# Mutations in a minibinder against a deazaflavin-dependent nitroreductase

Target, a deazaflavin-dependent nitroreductase from Actinomycetota: MKKLLAYKTPNWSLKLMNAAHRAILKISGGKLLRTYGAMKILELTTTGRKSGQQHTILLSSPVQVGEKWLVVASKGGDPKHPAWYLNLAANPQVTFNPPGEPPVKALASTVTSPEERAELWPKVVKAFWQYAFYQYRTERQIPLVWLEPVKG

Starting design, a 92-residue minibinder: MEFDDKELFKELKKAAKHPEFNKFLSQFIGFQAKANDKVSDYIEKNGNVNPKSNPKFLKLLEKLEKELDKQYKKLKKLRKKFLKIIKEEEKQ

Backbone model:
């Protein structure tokens, strides 16, 4: 019983529900889930650290403060970081956009302050309880990343 | 059993027009809201509690995972029903 929450390859029900969650947000333009808590959808474009090519991925943002959007490198509790996080760690100059809006140049910065993380984590979990479950399933501390628009 | 995000997206877009799937989505959103509140309330009262050393928090997370499995089983049944309806409509 205690080992049910230890990290394993995510079961198919969890993978299916995460995929369905993203699809529901995209289909509804974010209306069904976007207004539930602070969760919003964005497209993030990073530069591949090996290829140099642009890569775009659809992400959820559980917290926004001013023009800054927080993203969570959870990868469902996988012991390895997602590729998009490794890309922005190597090249923090990214672009992102909410659905239906043009891309905006931004600077990515990982939250390193334990005090800031302690303030953010309850808000992150309030937006999507599964983040607490993902963090329990992995030994790595799941990175929280601010995306801050660069003013032109 | 693997799901392609693109294929799942196409199926859900068509299914979103069906009342039975809309009812499921509404119920799923309600479950997520209650679950989010329960977990965040626990963390706010008890700090960043490690479920490996906190049986009450672990029990809460296990209960929520079991309910998530029920939602998955319901979605799986609805998906089979919807795929049958699409096949019938394509013969028109």

The site lay mainly on two helical stretches of the target, one presenting Leu16, Met17, Ala23 and Ile24, and the other Val125, Lys126, Trp129, Phe133 and Tyr136. All three binder helices touched it. The structures and binding changes reported here were predicted computationally, and none was observed experimentally. Each mutant was made from the best design so far and compared with it.

1. All told, the Glu2Trp/Val39Phe mutant was predicted to bind much more weakly. Binder Glu2 had made no steady contact, whereas Val39, in helix 2, had rested against target Val125 and Trp129. Phenylalanine may have been too bulky there, but the mutant could not be placed reliably on the target, and the two mutations could not be separated.

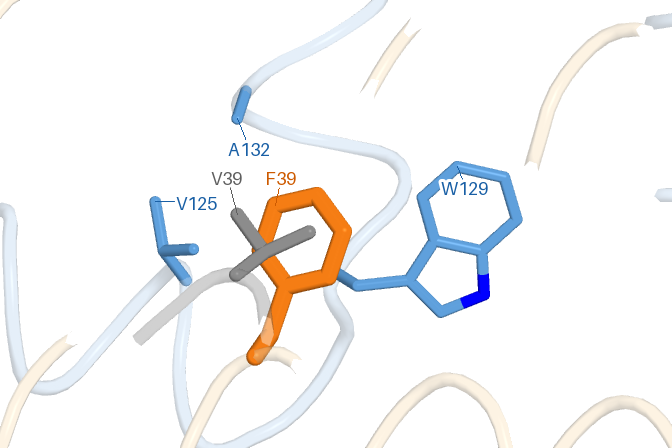
Val39Phe beside target Val125, Trp129 and Ala132, with the old side chain gray, the new one orange and target residues blue. In every panel, a dashed line is a polar contact in that particular model; the text goes by what most predictions agree on, which may be fewer bonds.

2. The Lys13Leu mutant bound better in the model. In binder helix 1, lysine had found no stable partner, while leucine lay against target Ala23, Lys26 and Ile27, and the binder shifted. Covering these nonpolar side chains and the hydrocarbon stem of Lys26 probably explained the gain. Leu13 was carried forward.

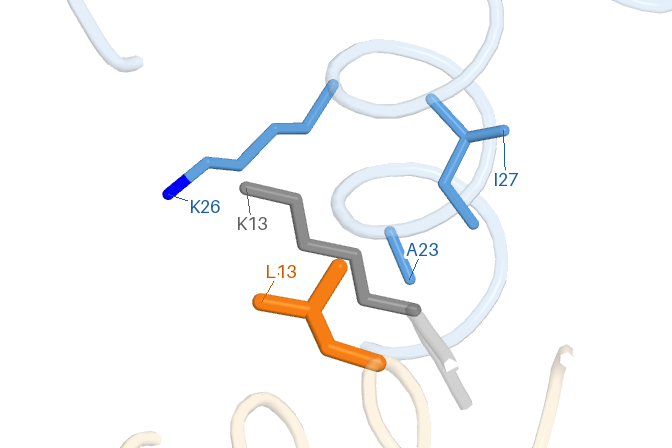
Lys13Leu beside target Ala23, Lys26 and Ile27.

3. With Leu13Glu/Leu61Ile installed, the binder was expected to be inferior. Glu13 only grazed target Lys26, giving up the patch that leucine had covered. In helix 3, Ile61 kept the contact with target Trp129 and added Ala132 and Phe133. The loss at position 13 was the likelier cause, although the binder also moved.

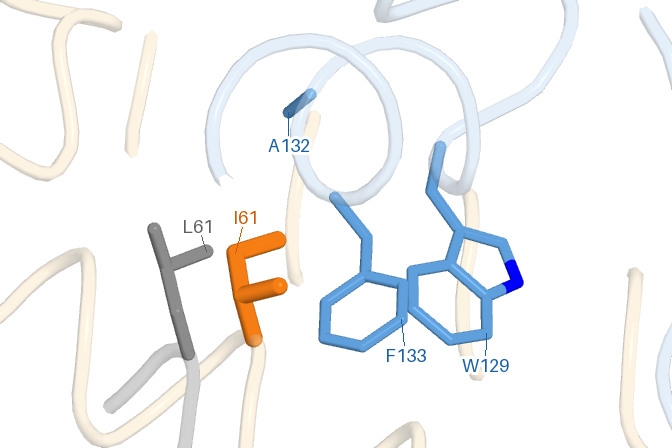
Leu61Ile beside target Trp129, Ala132 and Phe133.

4. With Leu61Met, the predicted hold on the target loosened. The longer, more flexible side chain left target Trp129 for Phe133 and Tyr136. Methionine preserved the nonpolar character, so the cost presumably came from a poorer fit among these rings.

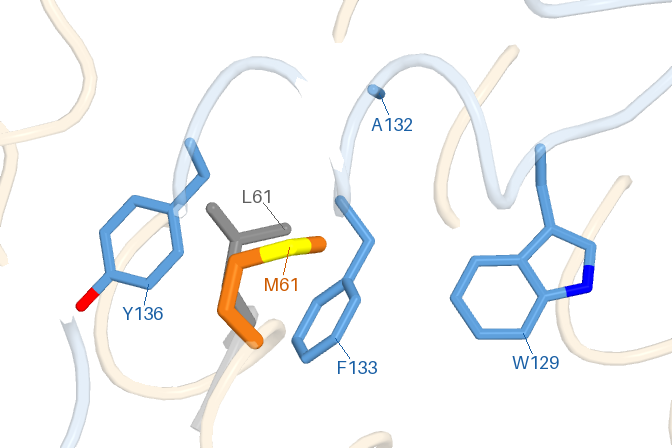
Leu61Met beside target Trp129, Ala132, Phe133 and Tyr136.

5. Overall, the Val39Phe/Glu65Ser mutant was computed to bind far more weakly. Phe39 touched the same target residues as valine, Val125 and Trp129, while Ser65 in helix 3 kept target Phe133 but lost Tyr7. The binder shifted. A second large loss involving Phe39 suggested crowding there, although this mutation was never tested alone.

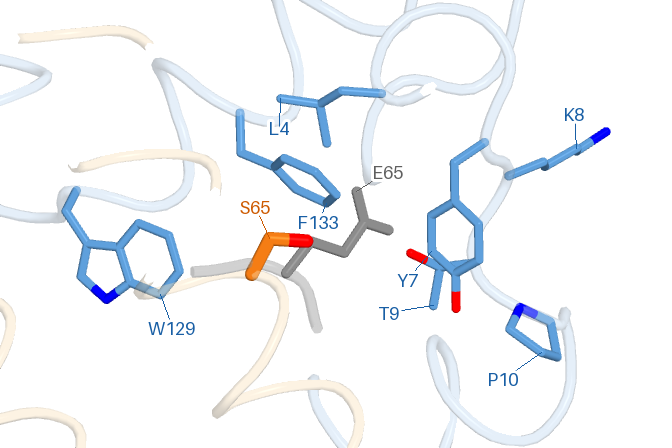
Glu65Ser with nearby target residues, including Tyr7, Trp129 and Phe133.

6. The Ala35Val mutant was predicted to bind much worse. Both side chains met target Trp129 from helix 2, but with valine, binder Gln32 lost its hydrogen bonds to target Trp129 and Gln130. The two extra methyl groups probably disturbed a close approach that alanine allowed.

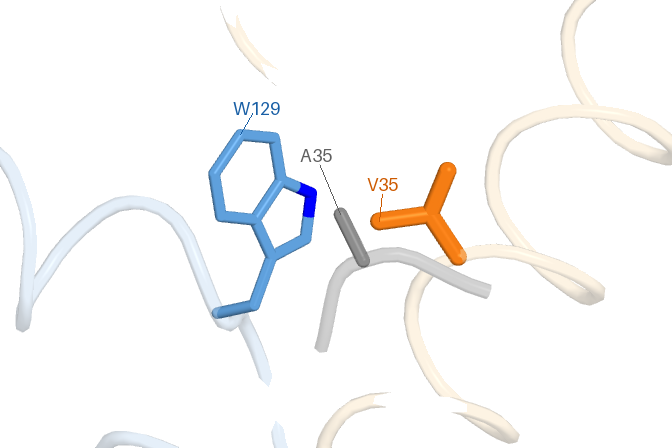
Ala35Val beside target Trp129.

7. With Phe28Leu/Ala35Val in place, the modelled binder was far inferior. In helix 2, Phe28 had spanned target Trp12, Ser13, Leu16 and Met17, whereas the smaller leucine made no lasting contact, and the binder moved. Val35 still met target Trp129. Because Ala35Val was very costly alone, the separate cost of losing the ring remained unknown.

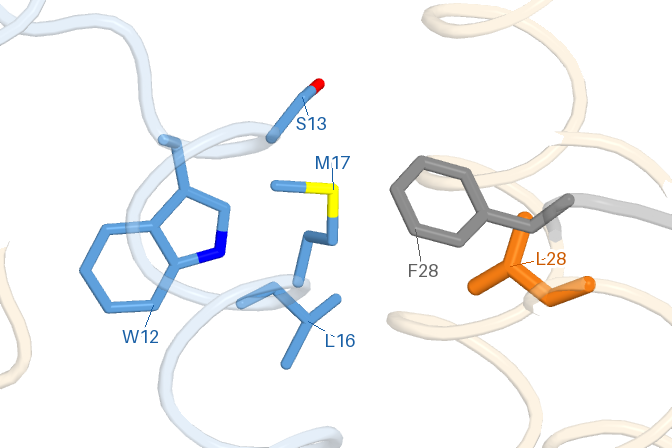
Phe28Leu beside target Trp12, Ser13, Leu16 and Met17.

8. With Gln32Ile, the computed grip on the target loosened sharply. Glutamine in helix 2 had hydrogen-bonded to target Trp129 and Gln130, while isoleucine offered only nonpolar contact with Phe128. Binder Asn36 also lost its bond to the target's Trp129 backbone. Even among aromatic residues, this position appeared to need a polar side chain.

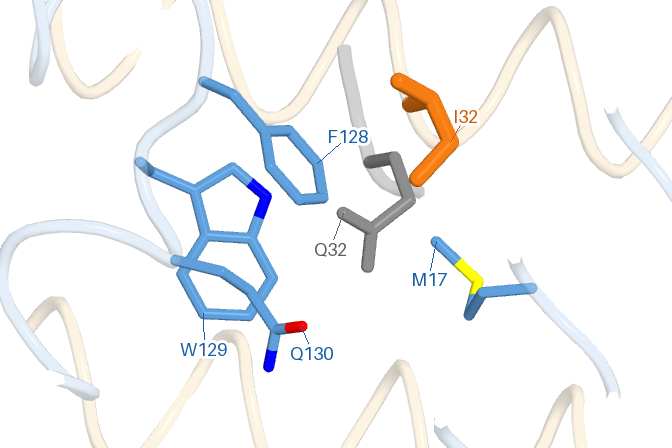
Gln32Ile beside target Met17, Phe128, Trp129 and Gln130.

9. Taken together, Phe3Tyr/Leu58Lys was predicted to strengthen binding. In the binder's N-terminal loop, Phe3 had lain against target Trp12 and Lys15. Tyr3 instead settled among target Asn18, His21, Arg22, Ile41, Leu58, Leu59 and Ser60, hydrogen-bonding to His21. The backbones of binder Tyr3 and Met1 paired with target Leu58 and Ser60, respectively, along a strand. In helix 3, binder Lys58 retained its predecessor's contact with target Tyr136. The newly anchored terminus was the likelier source of the gain, though neither mutation was isolated. Both were carried forward.

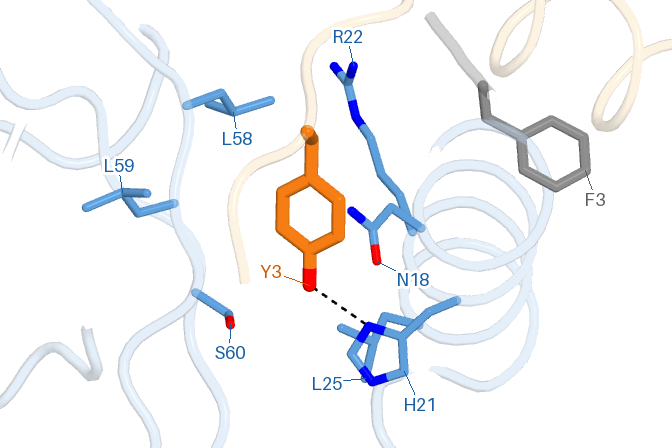
Phe3Tyr near target Asn18, His21, Arg22, Leu58, Leu59 and Ser60, with the old binder laid onto the new pose.

10. The Ala33Leu/Arg79Gln mutant bound far worse in the model. Leu33 gave helix 2 a new contact with target Ile24. In helix 3, Arg79 had only brushed target Leu16, whereas Gln79 touched Leu5 and Trp12 and bonded to the Leu5 backbone. However, the binder shifted and its Met1 lost target His21 and Ser60, which may have outweighed these additions.

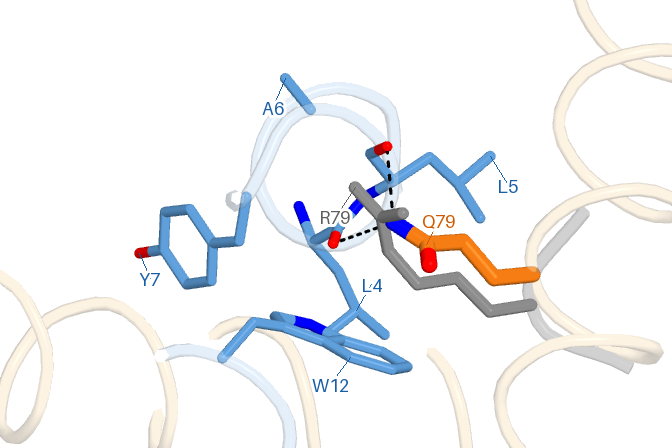
Arg79Gln near target Leu4, Leu5, Ala6, Tyr7 and Trp12, with the old binder laid onto the new pose.

11. With Tyr72His/Arg79Met installed, the binder was expected to be much poorer. In helix 3, Tyr72 had contacted target Trp12, Ser13 and Leu16 and hydrogen-bonded to Ser13, while histidine met only Met17. Met79, like arginine, scarcely reached target Leu16. Binder Met1 again lost its bonds to target Ser60, a distant change that the local contacts did not explain.

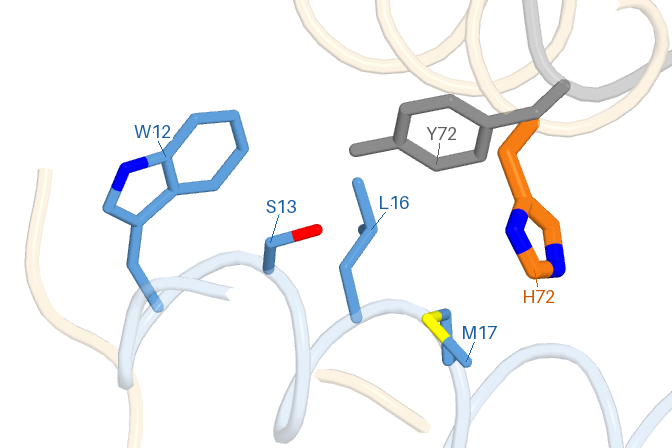
Tyr72His beside target Trp12, Ser13, Leu16 and Met17.

12. With Ile29Arg/Glu44Asp, the predicted hold weakened greatly. Both mutations lay in helix 2. Arg29 exchanged target Ile24 for Met17, His21 and Tyr36, hydrogen-bonding to His21, and the shorter Asp44 lost glutamate's salt bridge to target Lys126. The binder moved, and its Met1 left His21. A charge in a largely nonpolar spot, or competition with the terminus for His21, may have contributed.

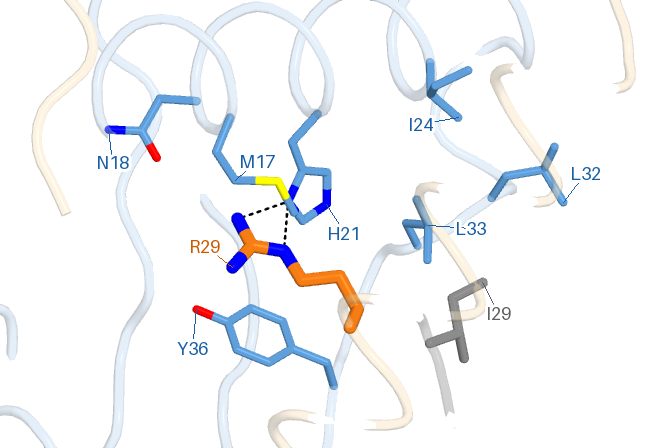
Ile29Arg with nearby target residues, including Met17, His21, Ile24 and Tyr36.

13. In sum, the Glu2Asp/Phe9Gln mutant was computed to bind much more weakly. Binder Glu2 had lain along target Ile57 and Leu59, with a backbone hydrogen bond to Asn18, but Asp2 only skimmed Lys15. In helix 1, Gln9 kept target Arg22 but lost the ring's contacts with Ala23 and Lys26. Binder Met1 also came away from target Ser60. Either the loosened terminus or the reduced nonpolar cover could have been responsible.

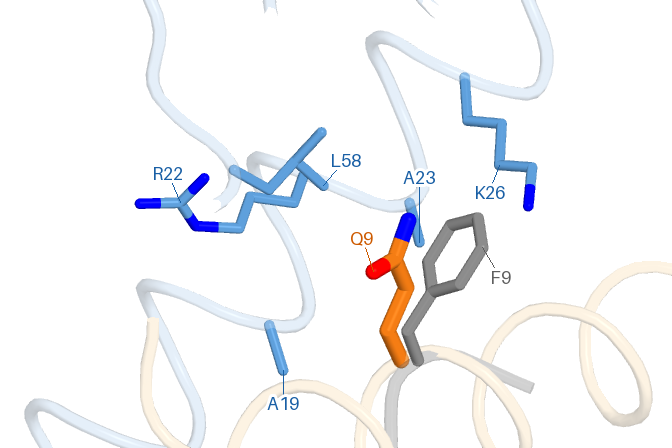
Phe9Gln beside target Ala19, Arg22, Ala23 and Lys26.

14. The Lys6Glu/Tyr72Met mutant was predicted to bind better. In helix 1, Lys6 had sat at the edge of the like-charged target Arg22, and glutamate formed a salt bridge with it. Met72 gave up tyrosine's contacts for target Met17, as His72 had done in a mutant predicted to be much weaker. This pointed to the charge reversal, although methionine may also have suited Met17 better than histidine did. Both mutations were carried forward.

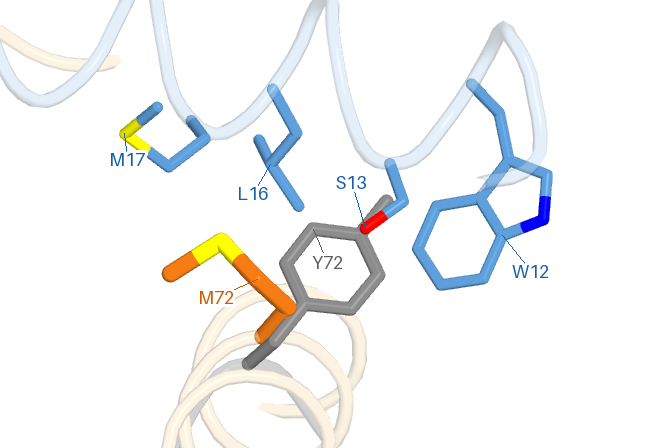
Tyr72Met beside target Trp12, Ser13, Leu16 and Met17.

15. With Glu65Gln/Leu68Phe installed, the modelled binder was about equivalent. In helix 3, Gln65 added target Tyr7 and Trp129 to the existing Phe133 contact, and Phe68 added Met17 to Trp129 and Gln130. The extra contacts brought no evident benefit, and the mutations were not kept.

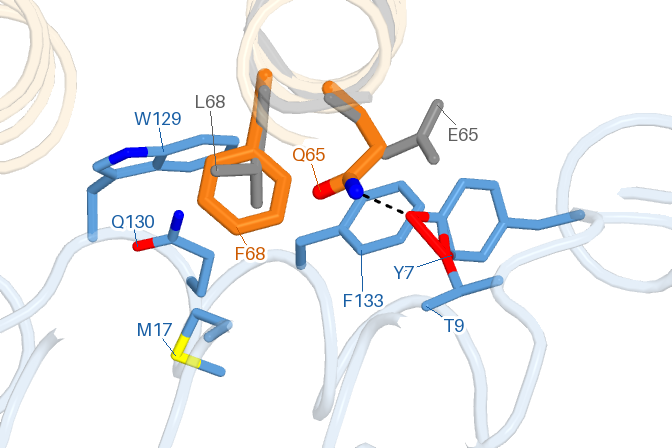
Glu65Gln/Leu68Phe near target Tyr7, Met17, Trp129, Gln130 and Phe133.

16. With Tyr3Val/Lys52Ile, the expected hold on the target loosened markedly. Val3 retained none of tyrosine's contacts, binder Met1 lost target His21 and Ser60, and the binder shifted. In the loop after helix 2, Ile52 kept target Tyr136 and gained Leu4, but lacked lysine's salt bridge to Glu139 and hydrogen bond to the Thr138 backbone. Two anchors were lost at once, and both may have mattered.

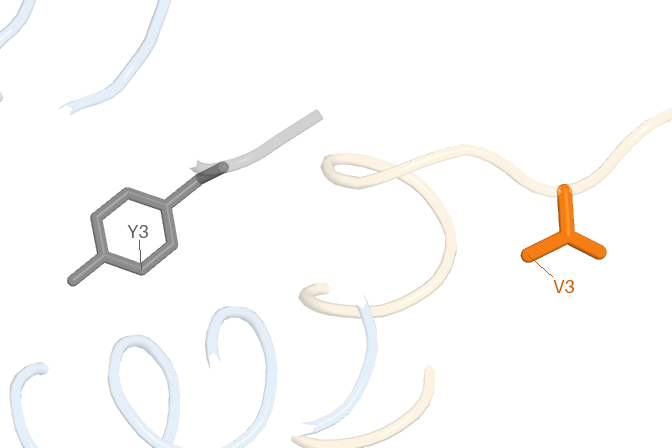
Tyr3Val, with the old binder laid onto the new pose and no target residue close enough to be drawn.

17. On balance, the Phe9Tyr/Val49Lys mutant was predicted to bind no differently. Tyr9 covered target Arg22, Ala23 and Lys26 as phenylalanine had, suggesting that the ring mattered and the hydroxyl added little. Binder loop position 49 made no steady contact with either side chain. Neither mutation was retained.

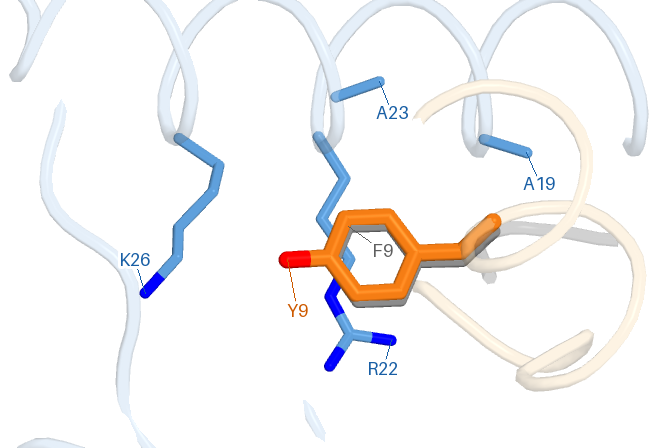
Phe9Tyr beside target Ala19, Arg22, Ala23 and Lys26.

18. The Glu65Gln mutant bound about equally in the model. Glutamine lay against target Phe133 just as glutamate had, so the charge appeared dispensable. Comparison with mutant 15 suggested that Leu68Phe was also roughly neutral. The best design so far was unchanged.

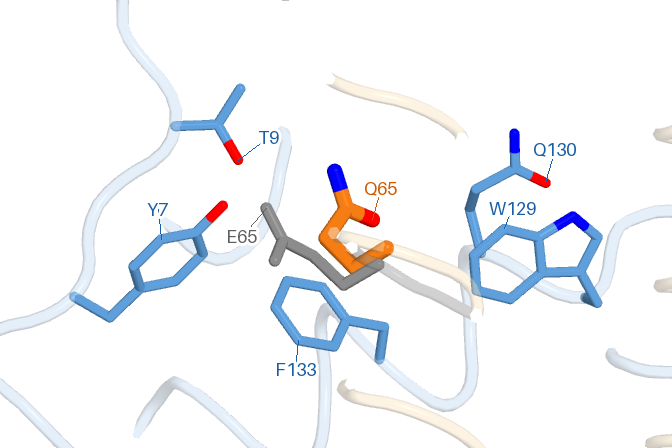
Glu65Gln near target Tyr7, Trp129, Gln130 and Phe133.

The best design overall was mutant 14, which carried Phe3Tyr/Lys6Glu/Lys13Leu/Leu58Lys/Tyr72Met. It had a confidently modelled interface and was predicted to bind far better than the starting design.

Final sequence: MEYDDEELFKELLKAAKHPEFNKFLSQFIGFQAKANDKVSDYIEKNGNVNPKSNPKFKKLLEKLEKELDKQMKKLKKLRKKFLKIIKEEEKQ

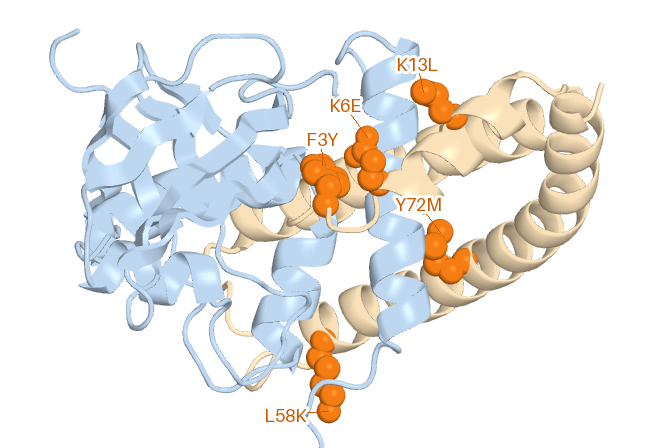
The whole final complex, with the target pale blue, the binder pale orange and side chains that differ from the start as orange spheres.

The predictions favored a binder that held three parts of this target. At the target strand around Leu58 to Ser60, they favored backbone pairing with the binder's N-terminus, with tyrosine at position 3 reaching target His21. Along the target helix bearing Arg22 to Ile27, they favored leucine at binder position 13 and, on evidence from paired mutations, an acid at 6 and an aromatic ring at 9. Around target Trp129, they favored a small alanine at 35, a hydrogen-bonding glutamine at 32 and leucine over methionine at 61, with Asn36 bonding to the target backbone. Binder Lys52 supplied a further salt bridge to target Glu139, and positions 49, 65 and 68 tolerated some variation.

The predictions argued against added bulk at binder position 35 and probably 39, a nonpolar replacement at 32, charge at 13 and possibly 29, and any mutation that dislodged the N-terminus, even one that gained contacts elsewhere.